Researcher: The target is a bacterial N-acetyltransferase, and the site is a mostly helical patch near its N-terminus. The design is a 93-residue minibinder.

Target sequence: MSFNVRLGEIKDMQAVFNLITELAVFEKEPDAVDISVADLVQDGFSEHPKFKVFVAEQEQIIIGIALFYERFSTWKGRTIHLEDLIVTKSKQKIGAGKALYAAVLKYAHAHDFNRVAWEVIDWNTNAIDFYKSTGATYLNDWSVIQMNKENLAKFIQEN

Starting binder: GYTIKELEEIVKNDLEEFLELLREAMEDLLESMEDATEEDEKIADELYEELEKYLRGELNVDVAVAVYVAAKTIVKTAQQLKEFVEASMKNAQ

Modelled complex:
């Protein structure tokens, strides 16, 4: 085992941003990332942090992340939403992804959260199979609906 | 206070104004430190000079704004800011 998993610190935020960008490219949305390193610093480390991130570090290089945040559920109360899980392409076969995933689940268990939930793009069958093998349930009867900023403004102007 | 978008515009349009804001944020950081030493002041001064040279050589708006936000609102010491800046520069393109 040539890497360790730890809670991310402010000094890691450029590397975290780089991996978020890599994931967006992998998901075929290279222009989707609108936030900056400054947003990660402010929102992750201010008085009321909006997320936490585990990092996988090998020889002082951040090779992967698991970024997550608390989400309130009217059915379950305190829950964790896993926003990003990625290991850089060149380092994917050493177990870092599984270790990062396990770190989020361990955190949720230790802090008495009632669910960990996330989304996976439908063609990523290897990730889906992995998640199912760990005991996660694949839900296919819910859809994600989004109102983007442009259309939100348009709706408000017309209504 | 400045929003991130406002800081981005300042960096793009008036680097001298931004550098003054950055110097003030770093001075405020030193003043907020309960046990600041002459070594802390040296770290901050050398870091500011390094940042100024870096930004004048190749303007990196994202690094500039991230460093300002870290200095202004997040880090507690000059050493923490130095570590953030060094990691950011190393990982930036």
């Amino acid at each position: 085992m040539s890497f360790n998993v730890r809670l991310g610190e402010i000094k890691d935020m450029q590397a975290v941003f780089n991996l978020i960008t890599e994931l967006a490219v992998f998901e075929k949305e290279p222009d989707a990332v609108d936030i900056s390193v400054a947003d990660l610093v402010q929102d992750g480390f201010s008085e009321h942090p909006k997320f936490k991130v585990f990092v996988a570090e090998q020889e002082q290089i951040i090779i992967g992340i698991a970024l997550f945040y608390e989400r309130f559920s009217t059915w379950k109360g305190r829950t964790i939403h896993l926003e990003d899980l990625i290991v850089t392409k060149s380092k994917q076969k050493i177990g870092a992804g599984k270790a990062l995933y396990a770190a989020v689940l361990k955190y949720a268990h230790a802090h008495d959260f009632n669910r960990v939930a996330w989304e996976v793009i439908d063609w990523n069958t290897n990730a889906i199979d992995f998640y199912k093998s760990t005991g996660a349930t694949y839900l296919n009867d819910w859809s994600v609906i989004q109102m983007n900023k442009e259309n939100l403004a348009k709706f408000i102007q017309e209504n | 206070g400045y929003t991130i978008k406002e800081l981005e515009e300042i960096v793009k349009n008036d680097l001298e104004e931004f550098l003054e804001l950055l110097r003030e944020a770093m001075e405020d950081l030193l003043e907020s430190m309960e046990d600041a030493t002459e070594e802390d002041e040296k770290i901050a001064d050398e870091l500011y000079e390094e940042l100024e040279k870096y930004l004048r050589g190749e303007l990196n708006v994202d690094v500039a704004v991230a460093v300002y936000v870290a200095a202004k609102t997040i880090v507690k010491t000059a050493q923490q800011l130095k570590e953030f800046v060094e990691a950011s520069m190393k990982n930036a393109q």

How do they meet?

Modeller: Every structure and outcome here is a computed prediction, with no experimental measurement behind it. On binder helix 1, Ile4 rests against target Ala38 and Asp39. On helix 4, Val65, Ala66 and Val69 cover target Val37, Ala38 and Gln42, while Ile74 meets target Ile10, Val41, Phe45 and Ser46. On helix 5, Phe84 lies against target Ile10 and Val41, and Ala87 against target Lys11. Binder Asn91 contacts target Gln14 and Ala15 and makes a backbone hydrogen bond to target Asn18. Each mutant is compared with the parent sequence, meaning the best design so far.

Researcher: What do F84Q and N91Y do together on helix 5?

Modeller: They are computed to be strongly unfavorable, and the binder has no reliable placement. Glutamine puts a polar amide where a ring covered target Ile10 and Val41, while tyrosine may crowd target Gln14 and Ala15. Either could be responsible.

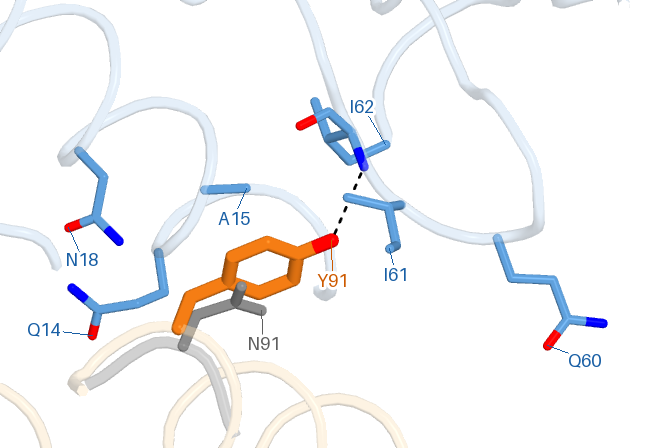
Close-up of N91Y, with the old side chain gray, the new one orange and target residues, including Gln14, Ala15 and Asn18, blue. Throughout, dashed lines are the polar contacts of just the one model drawn; the description keeps to bonds found in a majority of the models.

Researcher: And Q80E, on the same helix?

Modeller: It is about level by the score, so the parent sequence stays. Neither side chain holds a steady contact with the target, which may explain why the charge matters little. Binder Val65 loses its contact with target Ala38 at no evident cost.

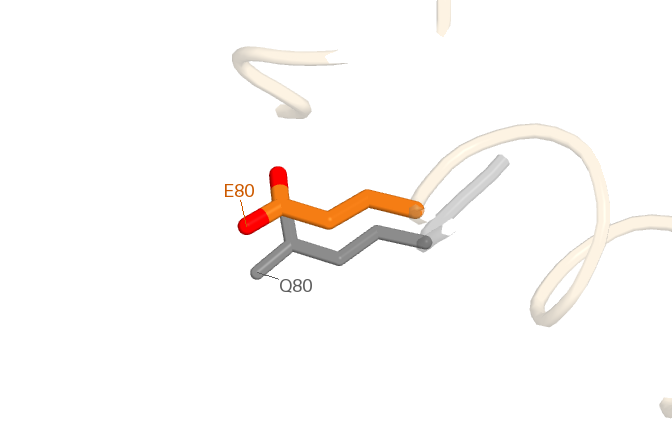
Close-up of Q80E, with no target residue near enough to draw.

Researcher: How does E83Y fare?

Modeller: This mutant is inferior by the score. Binder Glu83 only grazes target Lys11, yet with tyrosine the pose becomes uncertain. Losing an attraction between acid and lysine is one possible reason, and added bulk is another.

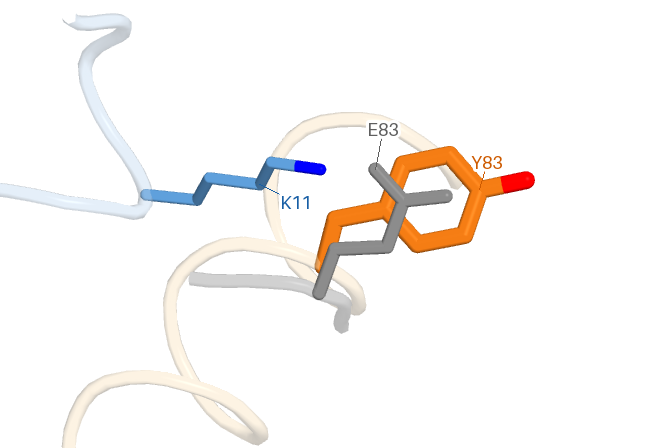
E83Y beside target Lys11.

Researcher: What about A66V, A70Y, I74M and N91H together?

Modeller: That set is computed to be highly unfavorable, with no dependable pose. Binder Ala66 sits against target Val37 and Ala38, and binder Ala70 skims target Ile10 and Val41, so enlarging them may push helix 4 away. Methionine and histidine also replace contacting residues, so no single mutation can be blamed.

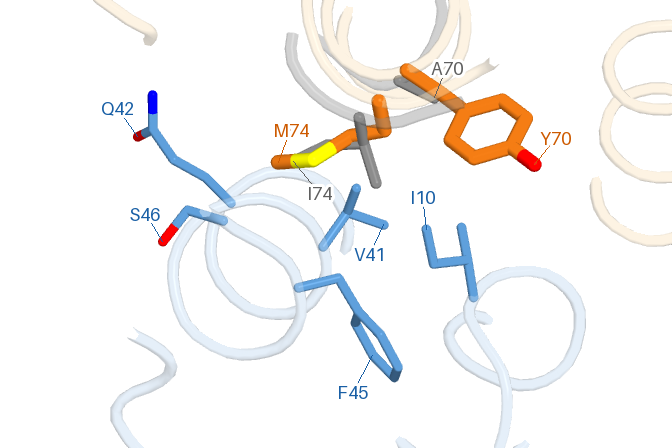
I74M and A70Y with target Ile10, Val41, Gln42, Phe45 and Ser46.

Researcher: What happens with E16D, on helix 2?

Modeller: It is computed to be roughly neutral and is not kept. The acid gets shorter but keeps its charge, and neither version steadily touches the target. The contact between binder Val65 and target Ala38 drops out here too.

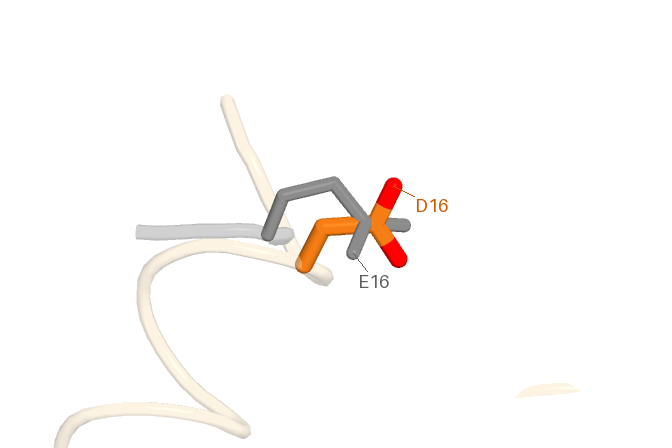
Close-up of E16D, with no target residue within drawing range.

Researcher: And the combination of E8D, E83R, F84L and A87G?

Modeller: By the score it is far inferior, and its position on the target is unresolved. Arginine may repel target Lys11, leucine offers less surface to target Ile10 and Val41, and glycine removes the methyl that met Lys11 and may loosen helix 5. E8D shortens a side chain that brushed target Ser36. These effects cannot be separated.

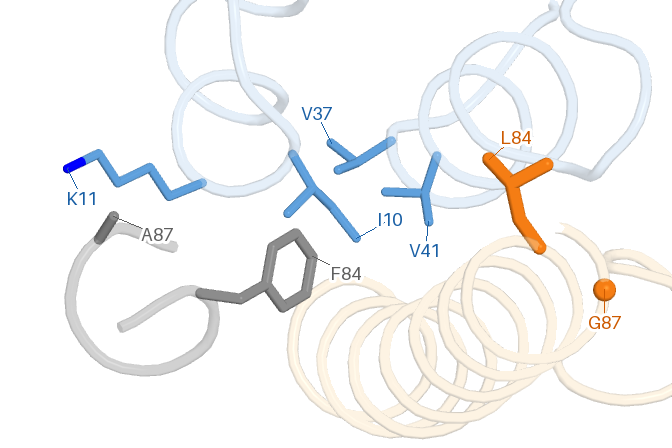
F84L and A87G, laid onto the parent's pose, with target Ile10, Lys11, Val37 and Val41.

Researcher: How about I4H, V69S, E83Q and S88T?

Modeller: Together they are computed to be very unfavorable, leaving no trustworthy pose. Binder Ile4 and Val69 supplied nonpolar packing against target Ala38, Asp39 and Gln42, which more polar replacements may fail to provide. The other mutations alter faint contacts with target Lys11 and Gln14, and their share is unknown.

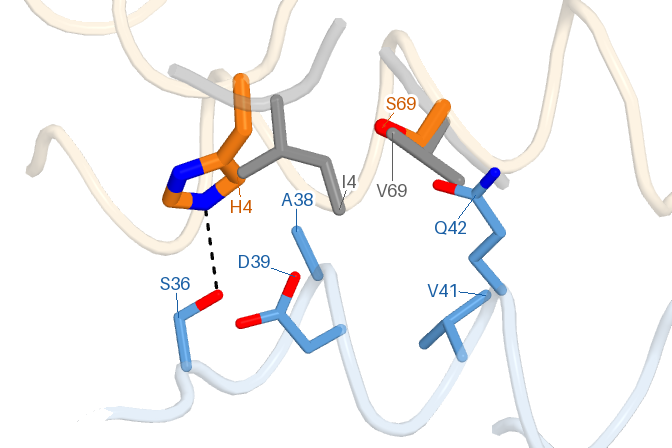
I4H and V69S with target Ser36, Ala38, Asp39, Val41 and Gln42.

Researcher: What does A92G do, near the binder's C-terminus?

Modeller: It is computed to be unfavorable. Alanine and glycine both just brush target Gln14, so the contacts do not explain it. Glycine's flexibility might fray the end of helix 5.

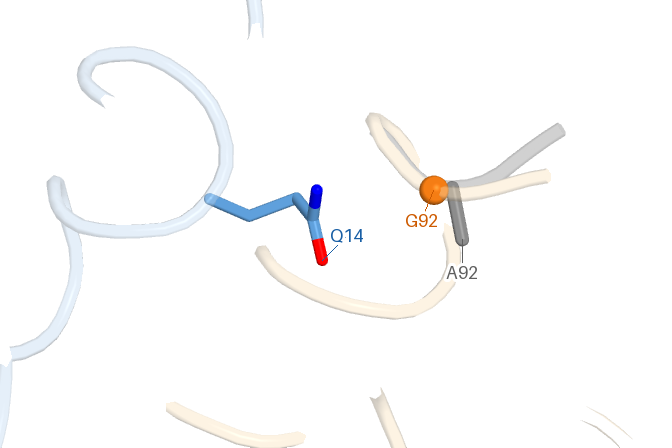
A92G beside target Gln14.

Researcher: And I4A with S88R?

Modeller: The pair is much inferior by the score, and the binder cannot be placed with confidence. Alanine removes most of the side chain that covered target Ala38 and Asp39. Arginine adds length and positive charge where serine lightly touched target Gln14. Lost packing, crowding or both could be at work.

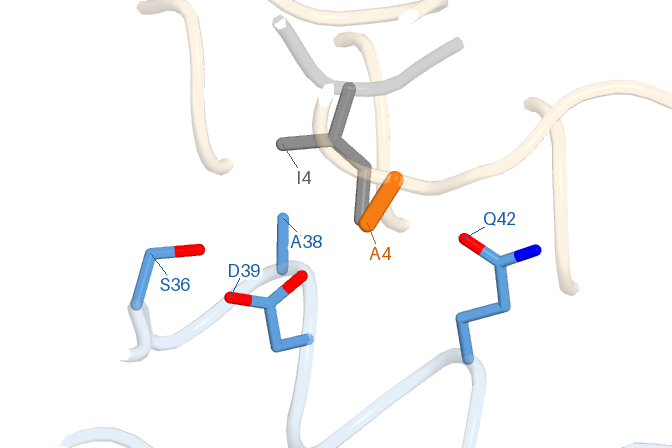
I4A with target Ser36, Ala38, Asp39 and Gln42.

Researcher: What comes of I4Y, E8Q, V63H and V69R?

Modeller: This mutant is computed to be strongly unfavorable, without a settled pose. Tyrosine and arginine may be too large where binder Ile4 and Val69 met target Ala38, Asp39 and Gln42. Marginal contacts change too, binder Glu8 with target Ser36 and binder Val63 with target Gln14, so the cause stays open.

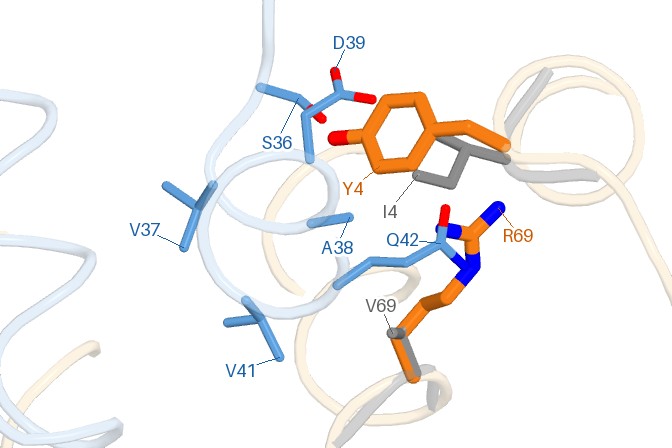
I4Y and V69R, laid onto the parent's pose, with target residues including Ala38, Asp39 and Gln42.

Researcher: What about A66V alone?

Modeller: It is far inferior by the score. Two extra methyl groups are enough to leave the pose uncertain. Alanine probably fits tightly against target Val37 and Ala38, with no room for a branched side chain. This mutation could account for the earlier result with A70Y, I74M and N91H, though it does not show those to be harmless.

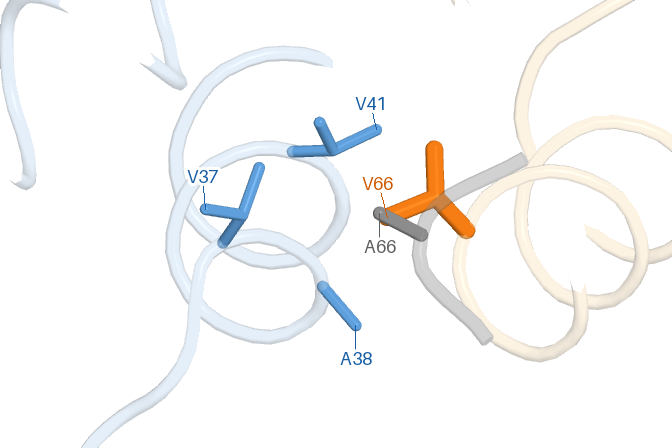
A66V with target Val37, Ala38 and Val41.

Researcher: How do S88T and N91D fare?

Modeller: They are computed to be strongly favorable, and this mutant becomes the parent sequence. Binder Thr88 grazes target Gln14 as serine did. Binder Asp91 keeps asparagine's contacts with target Gln14 and Ala15 and the backbone hydrogen bond to Asn18, while binder Ala92 now settles against Gln14. Aspartate preserves the shape and adds a charge that might suit nearby target Lys11, although no salt bridge is seen. Neither mutation can be credited alone.

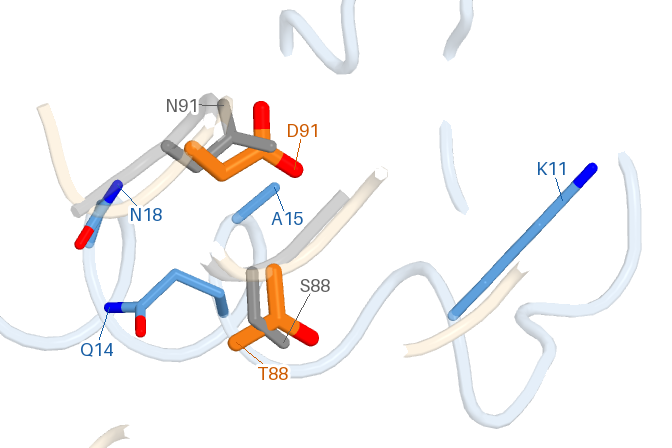
N91D and S88T with target Lys11, Gln14, Ala15 and Asn18.

Researcher: What does D91F do to that parent?

Modeller: The result is far inferior by the score, so Asp91 stays. Phenylalanine retains the contact with target Gln14 and the backbone hydrogen bond to Asn18, but loses Ala15. This largely polar patch seems to prefer a compact polar side chain, which also fits the mutants carrying tyrosine or histidine here.

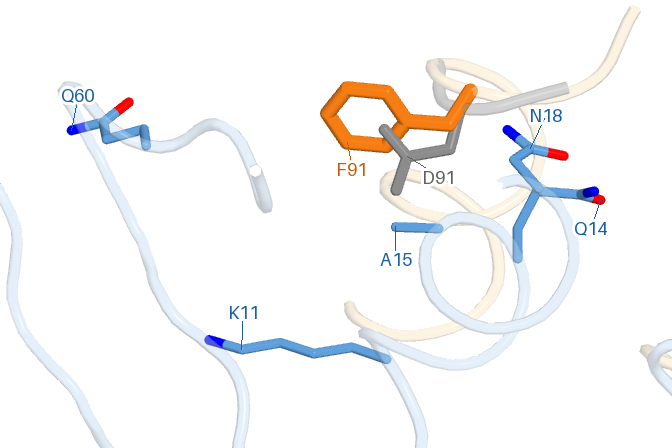
D91F with target Lys11, Gln14, Ala15, Asn18 and Gln60.

Researcher: And T73D, on helix 4?

Modeller: It is superior by the score and is carried forward. Threonine had no steady target contact, whereas aspartate just reaches target Gln42, whose amide is a plausible partner for an acid. Binder Ile74 picks up packing against target Val41, a contact also seen in the starting design. Binder Asp91 loses target Ala15, which suggests that losing Ala15 was not the main trouble with D91F.

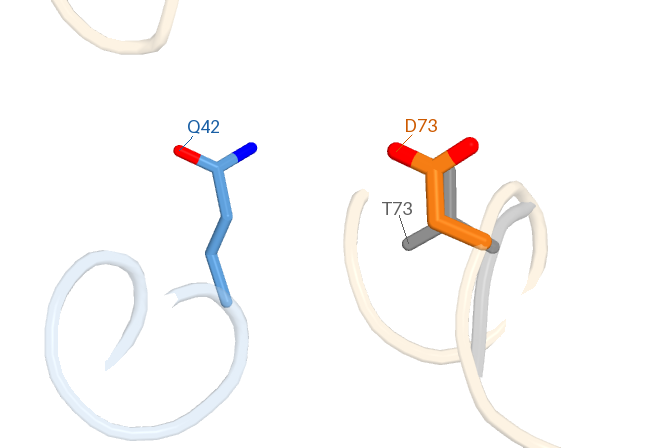
T73D beside target Gln42.

Researcher: What about E50I, L59N, I74G and A92S?

Modeller: The set is computed to be favorable and joins the parent sequence. Binder Gly74 gives up isoleucine's broad packing and only skims target Ile10 and Phe45. However, binder Val75 now lies against target Ile10, and binder Val69 against target Val41, so glycine may let the end of helix 4 resettle. Binder Ser92 keeps alanine's contact with target Gln14. Binder positions 50, on helix 3, and 59, in a loop, have no steady target contact before or after. Which mutation brings the gain is unknown.

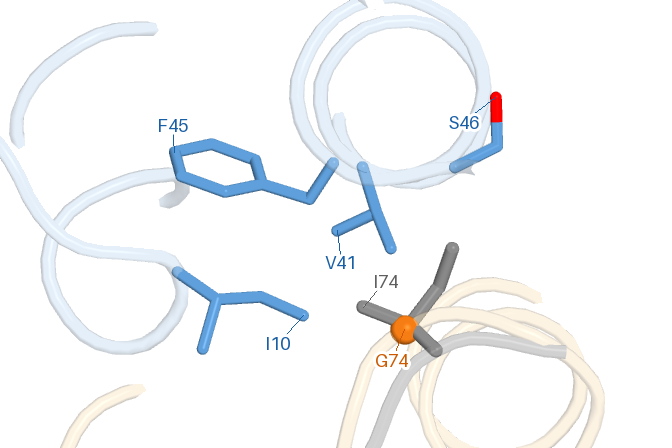
I74G with target Ile10, Val41, Phe45 and Ser46.

Researcher: Which design is best overall?

Modeller: That mutant, which carries E50I, L59N, T73D, I74G, S88T, N91D and A92S. It is far superior to the start by the score, and its interface is predicted with confidence.

Final binder: GYTIKELEEIVKNDLEEFLELLREAMEDLLESMEDATEEDEKIADELYEILEKYLRGENNVDVAVAVYVAAKDGVKTAQQLKEFVEATMKDSQ

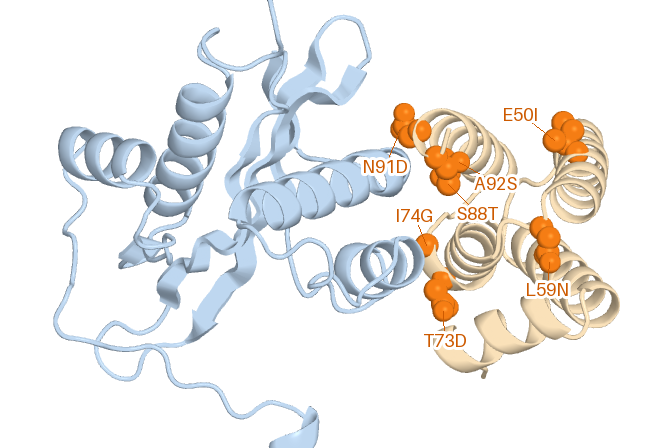
The whole final complex, with the target pale blue, the binder pale orange and side chains that differ from the start as orange spheres.

Researcher: So what does this target want from a binder?

Modeller: The predictions favor closely fitted nonpolar side chains. Binder Ile4, Val65, Ala66 and Val69 cover the target helix from Val37 to Gln42, and the clearest requirement is a small residue at 66. Binder Phe84 covers target Ile10 and Val41, binder Val75 adds to the cover of Ile10, and binder Ala87 meets target Lys11. A large side chain at binder position 74 appears dispensable when its neighbors take over.

At the polar edges, the predictions favor compact polar residues: binder Asp91, alongside Thr88 and Ser92, by target Gln14 and Asn18, and binder Asp73 by target Gln42. Single mutations argue against valine at 66, tyrosine at 83, phenylalanine at 91 and glycine at 92. Replacing binder Ile4, Val69, Phe84 or Ala87 also looks risky, though that evidence comes only from combined mutations.